# Variants of an antibody Fv against a nitrite reductase small subunit

The target is the nitrite reductase (NADH) small subunit from Bacillales: MSVTREMVKVMRLEELKPQIGKEVRVGDESVALFRLSNGEVRAVSNRCPHKNGPLAEGIVSGEFVFCPLHDWKISLTTGEVQKPDDGCIQTYETAVIDGYVYIGGLKEHEKHHPDR

The starting Fv, with heavy (H:) and light (L:) chains each numbered sequentially, is: VH: QVQLVESGGGVVRPGRSLRLSCAASGFTLSDYANNWVRQAPGKGLEWVAYIDLLGTKKYYRDSVKGRFTISRDDSKNTLYLQMNSLRTEDTAVYYCARRTVIDLFNEDKEPGMDVWGLGTTVTVSS VL: DIVMTQSPLSLSVTPGEPASISCRSSQSLKDIFGLIKLDWYLQKPGHSPQLLIYLASKRASGVPDRFSGSGSGTEYTLKISRVEAEDVGVYYCMQSLEFPLTFGQGTKLEIK

Here is the predicted structure of the unmutated complex.
């Protein structure tokens, strides 16, 4: 389902250190923000599909985060859990405007979400 | 004083073009999302177009997609609506409105369309 | 597209008496962050619209406390506890959950 929604301002970019995740609560959700080594910002659900491990506390390598509980490897770009594990997490649109991080609507990711 | 002033309305025949302008004073347009909203005579409000803070994400109601283009000139602090292939059903008063987006960092901000212009009238008739 | 349906479409109210306007949405306006993306606007005769209520229940600055908004799910209400002559105009609900942004049809409030 296409979700086109207005951006929400959530934090200063300077508070988001490269390769160190930061949890942000947005309404009722826990969102993990990451600044990749290439400078790009990623926003994903902070809850690992396996036992809700806090992804903001995970180790980042390239575009991937490793869940701190059981080292599940998850793409911060697609939300896909990498083999041999299985699952996906929600990803969100991001933007950086005048030194602030914004989170937008849900990113469209083909066939990696549970149906519906 | 915070103000939006529309201009560029007029009477035109179907199939013609108009460009509406919305000049802002007292604030910077690029700090806000900006909208065009129209109101046909005797009718309700109808959202037309939206441009985000960066000026890169633009959204339109389906009935104007491909015909209307929202844009912004930050050096002139002015919002535009280019209206091509005008139809009689486009006849309306056109308002520009700034929209404060939700700011979880600063809760003093009040999201919504908090400043509107006075409107400019577009009449499309044969 | 999210359809917004207002009722009644017109009201005639004696000054000092309450008024209530309903707005129904074709789907929940609560985003995944728990924010309810509903605004109320008033357009006084001969004027541009003005923001009254945002996030379903929060009054915009300068709006008198006789105005209140409530609701959840798909049902929303604007209440005016004691209508004054200056409250005359057309009231619109609007959803901002997703594009396209959509207004209700409007509710015209008049003084008896």
């Amino acid at each position: 389902m296409s979700v086109t929604r207005e951006m929400v301002k959530v934090m200063r970019l300077e508070e988001l250190k490269p390769q160190i995740g930061k949890e942000v609560r947005v309404g009722d959700e826990s969102v993990a923000l990451f600044r990749l080594s290439n400078g790009e910002v990623r926003a994903v659900s902070n809850r690992c599909p396996h036992k809700n491990g806090p992804l903001a506390e995970g180790i980042v390598s390239g575009e991937f985060v490793f869940c701190p509980l059981h080292d599940w490897k998850i793409s911060l770009t697609t939300g896909e859990v990498q083999k041999p594990d299985d699952g996906c997490i929600q990803t969100y649109e991001t933007a950086v405007i005048d030194g602030y991080v914004y989170i937008g609507g849900l990113k469209e990711h083909e066939k990696h979400h549970p149906d519906r | 004083q915070v103000q939006l002033v529309e201009s560029g309305g007029g009477v035109v025949r179907p199939g013609r073009s108009l460009r509406l302008s919305c000049a802002a004073s007292g604030f910077t347009l690029s700090d806000y999302a900006n909208n065009w909203v129209r109101q046909a005579p005797g009718k309700g409000l109808e959202w037309v177009a939206y441009i985000d803070l960066l000026g890169t994400k633009k959204y339109y109601r389906d009935s104007v997609k491909g015909r209307f283009t929202i844009s912004r000139d930050d050096s002139k602090n002015t919002l535009y609506l280019q209206m091509n292939s005008l139809r009689t059903e486009d006849t309306a008063v056109y308002y520009c409105a700034r929209r404060t987006v939700i700011d979880l960092f600063n809760e003093d901000k009040e999201p919504g369309m908090d400043v509107w212009g006075l409107g400019t009238t577009v009449t499309v008739s044969s | 597209d999210i359809v917004m349906t207002q009722s009644p479409l017109s009201l005639s109210v004696t000054p000092g008496e309450p008024a209530s306007i309903s707005c129904r949405s074709s789907q929940s306006l609560k985003d995944i962050f728990g924010l309810i993306k509903l605004d109320w606007y008033l357009q006084k005769p001969g004027h541009s619209p003005q923001l009254l209520i945002y996030l379903a229940s929060k009054r915009a600055s300068g709006v008198p406390d006789r105005f209140s908004g409530s609701g959840s799910g798909t049902e929303y209400t604007l209440k005016i506890s004691r209508v004054e002559a200056e409250d005359v105009g057309v009231y619109y609900c609007m959803q901002s959950l997703e594009f396209p942004l959509t207004f209700g049809q409007g509710t015209k409030l008049e003084i008896k």

All structures and effects described here come from comparing computed predictions, and none is measured.

1. The first mutant is H:Y50P + L:F33A. In the starting design, our baseline, H:Tyr50 hydrogen-bonds to target Glu6, while L:Phe33 nestles among target Val26, Glu29, Tyr92 and Ile103. Carrying these edits, the binder is predicted to bind worse than the baseline. No reliable bound structure emerges, so the loss of two rings is only a plausible cause. Neither edit is kept.

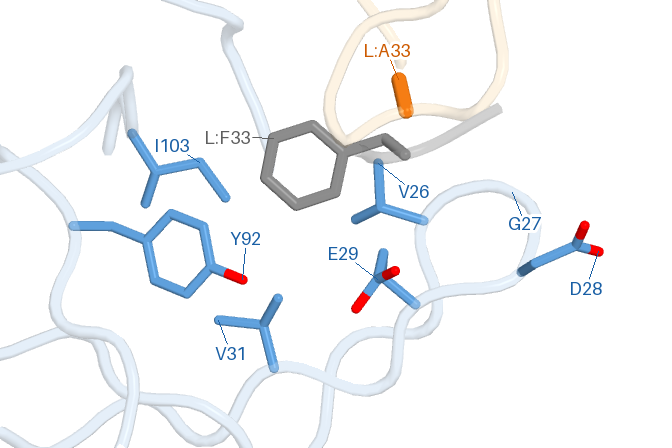
L:F33A is shown with the old side chain in gray, the new one in orange, and target residues including Val26, Tyr92 and Ile103 in blue. Each close-up shows one of several predicted models, with close polar atoms joined by dashes; only those that persist from model to model count as bonds in the text.

2. L:F33H + L:F99E replaces the same phenylalanine, together with L:Phe99, which lies against target Thr4 and Arg5. Computed for this pair: much weaker binding to the target. The binder's placement is uncertain, but polar side chains may substitute poorly for two hydrophobic rings. The baseline stands.

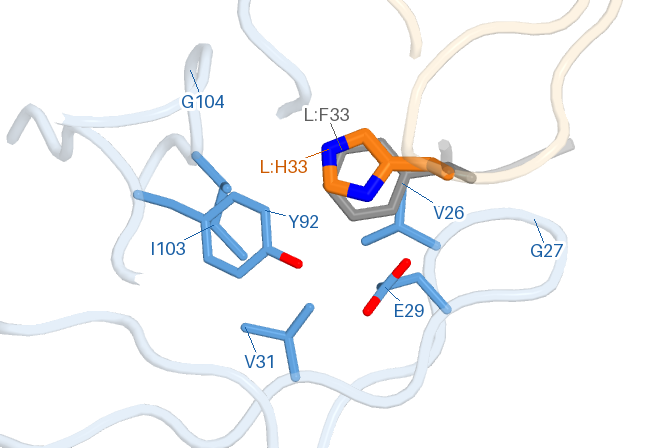
L:F33H is shown with target Val26, Glu29, Tyr92 and Ile103.

3. Next comes H:K57E + H:L104Y. H:Lys57 forms a salt bridge with target Glu93, and H:Leu104 covers target Val8, Val10 and Val26. On a quick pass, the mutant seems binding-neutral in prediction. H:Glu57 has no lasting partner, and the bridge from L:Lys30 to target Asp28 also goes. H:Tyr104 gives up target Val10 but hydrogen-bonds to the Gly27 backbone, so gains may offset losses. The edits are set aside.

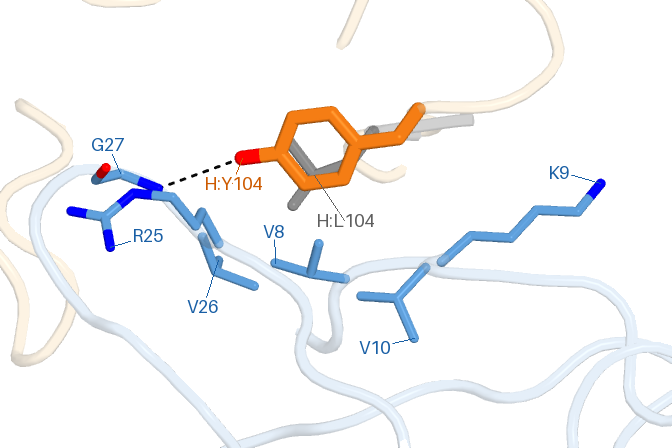
H:L104Y is shown with target Val8, Val10, Val26 and Gly27.

4. In H:V101I + H:D103N + L:D31K, the outgoing H:Val101 touches target Glu6, H:Asp103 pairs with target Lys9, and L:Asp31 grazes target Arg5. Given these edits, the binder is expected to bind the target far worse. There is no dependable structure to inspect, though removing two negative charges and adding a positive one near basic target residues could be costly. The baseline is unchanged.

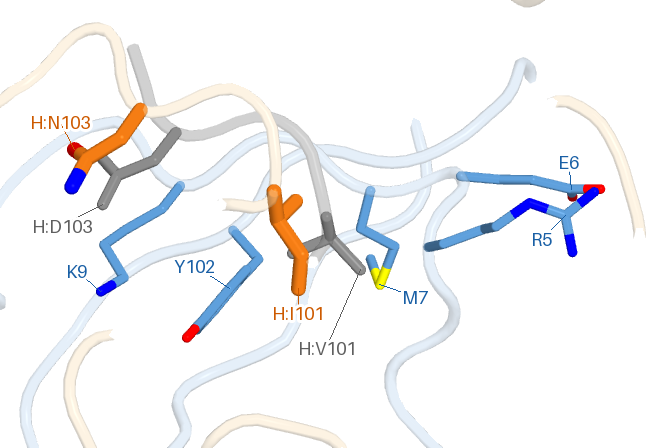
H:V101I + H:D103N is shown with target Glu6, Met7 and Lys9.

5. H:R99N + L:L97G removes an arginine that bridges to target Glu6 and a leucine that rests on target Arg5. In the prediction, this appears to have essentially no effect on binding. Both new residues make only glancing contact. However, H:Tyr50 shifts from target Glu6 to Arg5, L:Leu101 joins it, and L:Lys37 takes over the bridge to Glu6. These neighbors probably compensate, and the mutant is not carried forward.

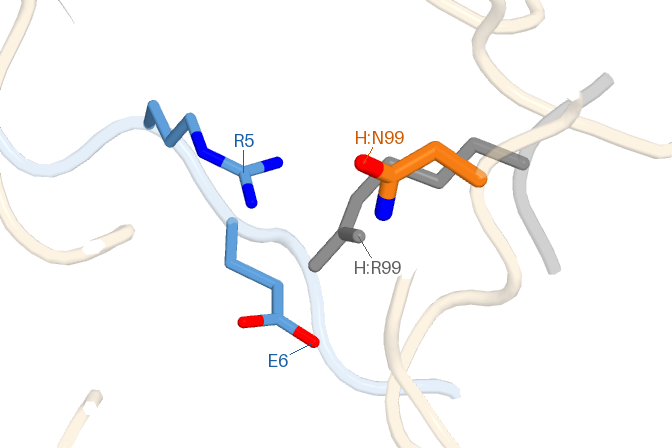
H:R99N is shown with target Arg5 and Glu6.

6. H:A33L + H:R99E enlarges an alanine that only brushes target Glu6 and reverses the charge of the arginine paired with that glutamate. Within the binder, this change greatly increases predicted affinity for the target. H:Glu99 now forms a salt bridge with target Arg5, while H:Leu33 lightly touches target Arg5 and Met7. H:Leu53 also gains target Met7, although H:Tyr50 loses target Glu6 and H:Lys57 loses its bridge. Giving Arg5 a complementary charge is a likely reason, but the two edits cannot be separated. Both enter the baseline.

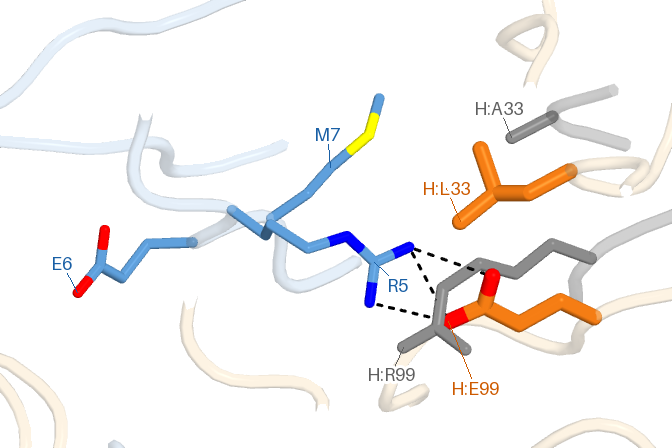
H:A33L + H:R99E is shown with target Arg5, Glu6 and Met7.

7. The next mutant is H:E107P + L:D31N + L:F99V. H:Glu107 has no regular target contact, L:Asp31 now sits against the like-charged target Glu6, and L:Phe99 touches target Val3 and Arg5. Carrying all three edits, the binder is modelled to bind better than the baseline. L:Asn31 and L:Val99 keep their predecessors' partners, H:Pro107 makes no steady contact either, and H:Tyr50 gains a hydrogen bond to target Arg5. Relief of charge repulsion at Glu6 may contribute. This becomes the baseline.

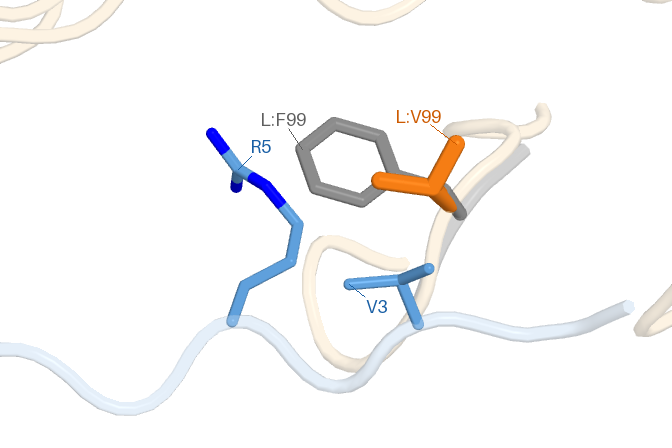
L:F99V is shown with target Val3 and Arg5.

8. H:L104V + L:N31T + L:V99A alters the leucine spanning target Val8, Val10 and Val26, the asparagine on target Glu6, and the valine on target Val3 and Arg5. Computed for this mutant: weaker binding. L:Thr31 still meets Glu6, but H:Val104 reaches only Val26 of the three target valines, and L:Ala99 hardly makes contact. The shorter side chains probably bury too little nonpolar surface. The edits are dropped.

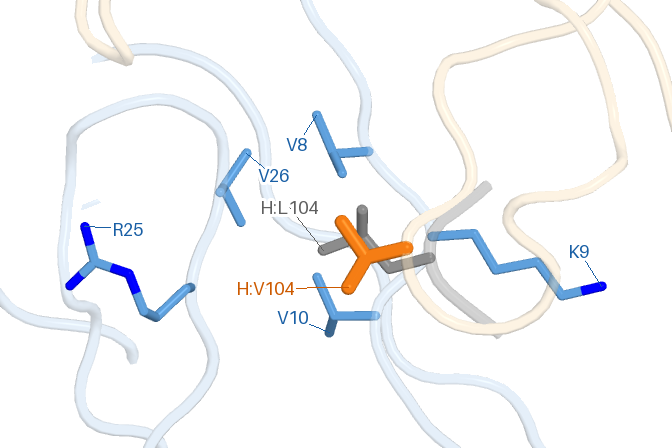
H:L104V is shown with target Val8, Val10 and Val26.

9. H:V101Y + L:F33M changes a valine now resting on target Met7 and the ring surrounded by target Glu6, Val8, Val26, Glu29, Tyr92 and Ile103. At a glance, the pair seems to hurt predicted binding badly. H:Tyr101 moves to target Lys9 and Tyr102, while H:Leu53 loses target Ile97 and Tyr102. L:Met33 gains target Gly104 but misses Glu6, Val8 and Glu29. Tyrosine may crowd its neighbor, and flexible methionine may fill the ring's site poorly. The baseline stays.

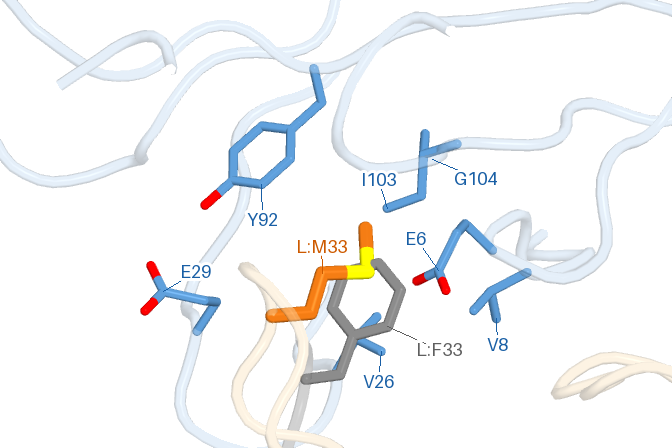
L:F33M is shown with target Val8, Val26, Tyr92 and Ile103.

10. L:F33L + L:L35I replaces that ring again, along with a leucine lying over target Gly27. If given these edits, the binder is predicted to bind the target worse. L:Leu33 loses target Glu6, Val8 and Ile103, L:Ile35 only skims the surface, and H:Leu53 again parts from target Ile97 and Tyr102. Looser packing is the likely cost, and neither edit is retained.

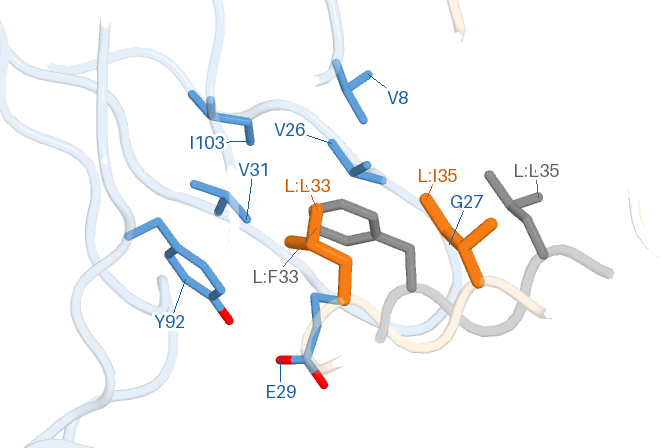
L:F33L + L:L35I is shown with target Val26, Gly27, Tyr92 and Ile103.

11. In H:I102G + H:F105Y + H:N106E, the original H:Ile102 presses on target Val8, H:Phe105 lies against target Arg12 and Tyr100, and H:Asn106 just reaches target Lys9. The combination appears to impair modelled binding severely. H:Tyr105 keeps the old ring's partners and H:Glu106 gains a salt bridge to Lys9. H:Gly102 retains a backbone hydrogen bond to Lys9, but both it and L:Phe33 lose target Val8. Uncovering that valine and making the loop more flexible probably outweigh the new bridge. The baseline holds.

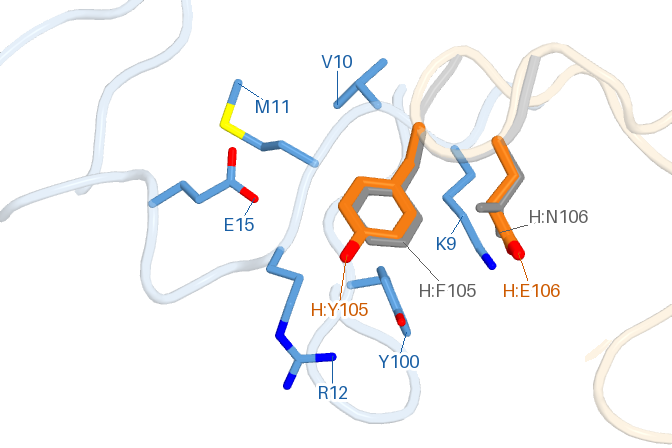
H:F105Y + H:N106E is shown with target Lys9, Arg12 and Tyr100.

12. H:F105V + L:L35F removes the ring beside target Arg12 and Tyr100 and replaces the leucine over target Gly27. This change increases the binder's computed affinity for the target. H:Val105 leaves Arg12 and settles against target Lys9, Val10, Met11 and Tyr100, while L:Phe35 covers target Val26 as well as Gly27. A closer fit at either site could account for the gain. Both edits join the baseline.

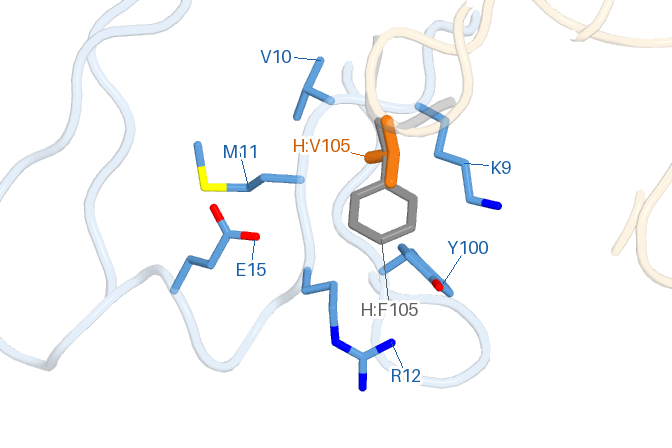
H:F105V is shown with target Lys9, Val10, Met11, Arg12 and Tyr100.

13. L:I32R + L:V99F exchanges an isoleucine touching target Glu6, Tyr92, Gly105 and Leu106, and the valine on target Val3 and Arg5. With these edits, the binder is expected to bind much like the baseline. L:Arg32 bridges to target Glu6 and hydrogen-bonds to Gln90, but approaches the positive target Lys107. L:Phe99 adds target Leu106, while H:Tyr50 loses target Arg5. These trades may roughly cancel, and the baseline is kept.

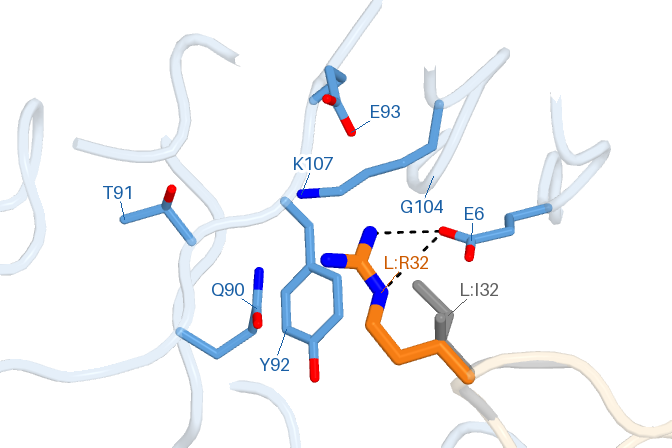
L:I32R is shown with target Glu6, Gln90, Tyr92 and Lys107.

14. L:F33Y + L:F35V adds a hydroxyl to the ring among target Val26, Tyr92 and Ile103, and removes the ring over target Val26 and Gly27. Computed for this pair: essentially unaltered binding. L:Tyr33 keeps most of the old contacts and hydrogen-bonds to the backbone of target Gly104. L:Val35 scarcely reaches Gly27, and H:Leu104 loses Val26. The new bond may balance the lost packing. Neither edit is adopted.

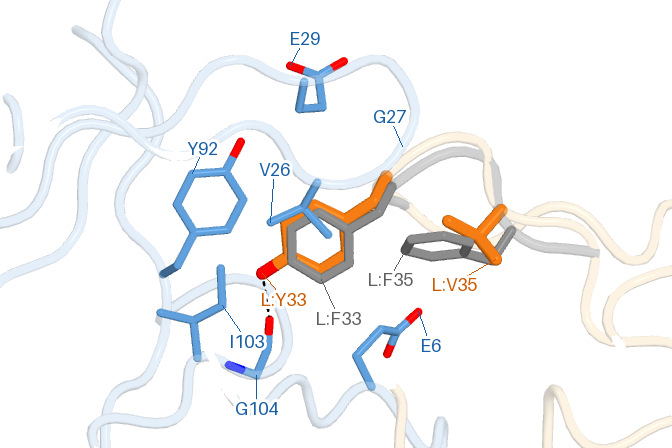
L:F33Y + L:F35V is shown with target Val26, Gly27, Tyr92 and Gly104.

The best design is mutant 12, which is predicted to bind far better than the start. It carries H:A33L + H:R99E + H:F105V + H:E107P + L:D31N + L:L35F + L:F99V, and its sequence is: VH: QVQLVESGGGVVRPGRSLRLSCAASGFTLSDYLNNWVRQAPGKGLEWVAYIDLLGTKKYYRDSVKGRFTISRDDSKNTLYLQMNSLRTEDTAVYYCARETVIDLVNPDKEPGMDVWGLGTTVTVSS VL: DIVMTQSPLSLSVTPGEPASISCRSSQSLKNIFGFIKLDWYLQKPGHSPQLLIYLASKRASGVPDRFSGSGSGTEYTLKISRVEAEDVGVYYCMQSLEVPLTFGQGTKLEIK

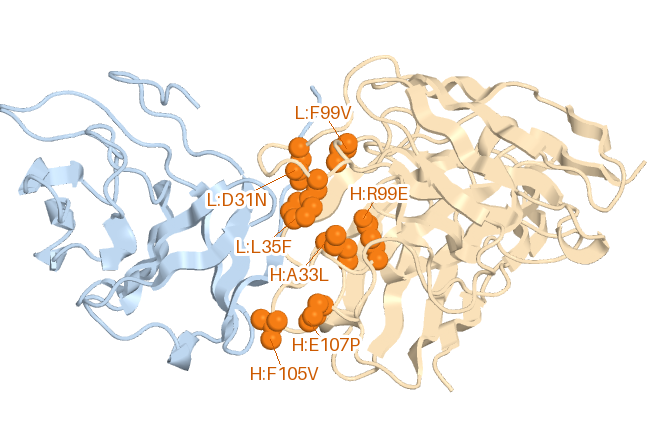
The whole final complex is shown with the target in pale blue, the binder in pale orange, and side chains that differ from the start as orange spheres.

For this target, the predictions favor matching the charges near its N-terminus. Target Arg5 is met by acidic H:Glu99 and a hydrogen bond from H:Tyr50, target Lys9 by H:Asp103, and target Glu6 by neutral L:Asn31. Backbone hydrogen bonds align the loops: H:Ile102 and H:Leu104 with target Lys9, L:Phe33 with target Asp28, and L:Val99 with target Val3.

They also favor hydrophobic side chains of suitable size. That means phenylalanine or perhaps tyrosine at L:33, at least leucine's reach at H:104, isoleucine at H:102 over target Val8, compact valines at H:101 and H:105, and valine or phenylalanine at L:99. They disfavor mutants that remove the six-membered ring at L:33, shorten H:102 or H:104, enlarge H:101, place lysine at L:31, or put alanine or glutamate at L:99. Because every mutant combines edits, each of these preferences is an inference, as is the broader lesson that an extra salt bridge is unlikely to repay the loss of close nonpolar packing.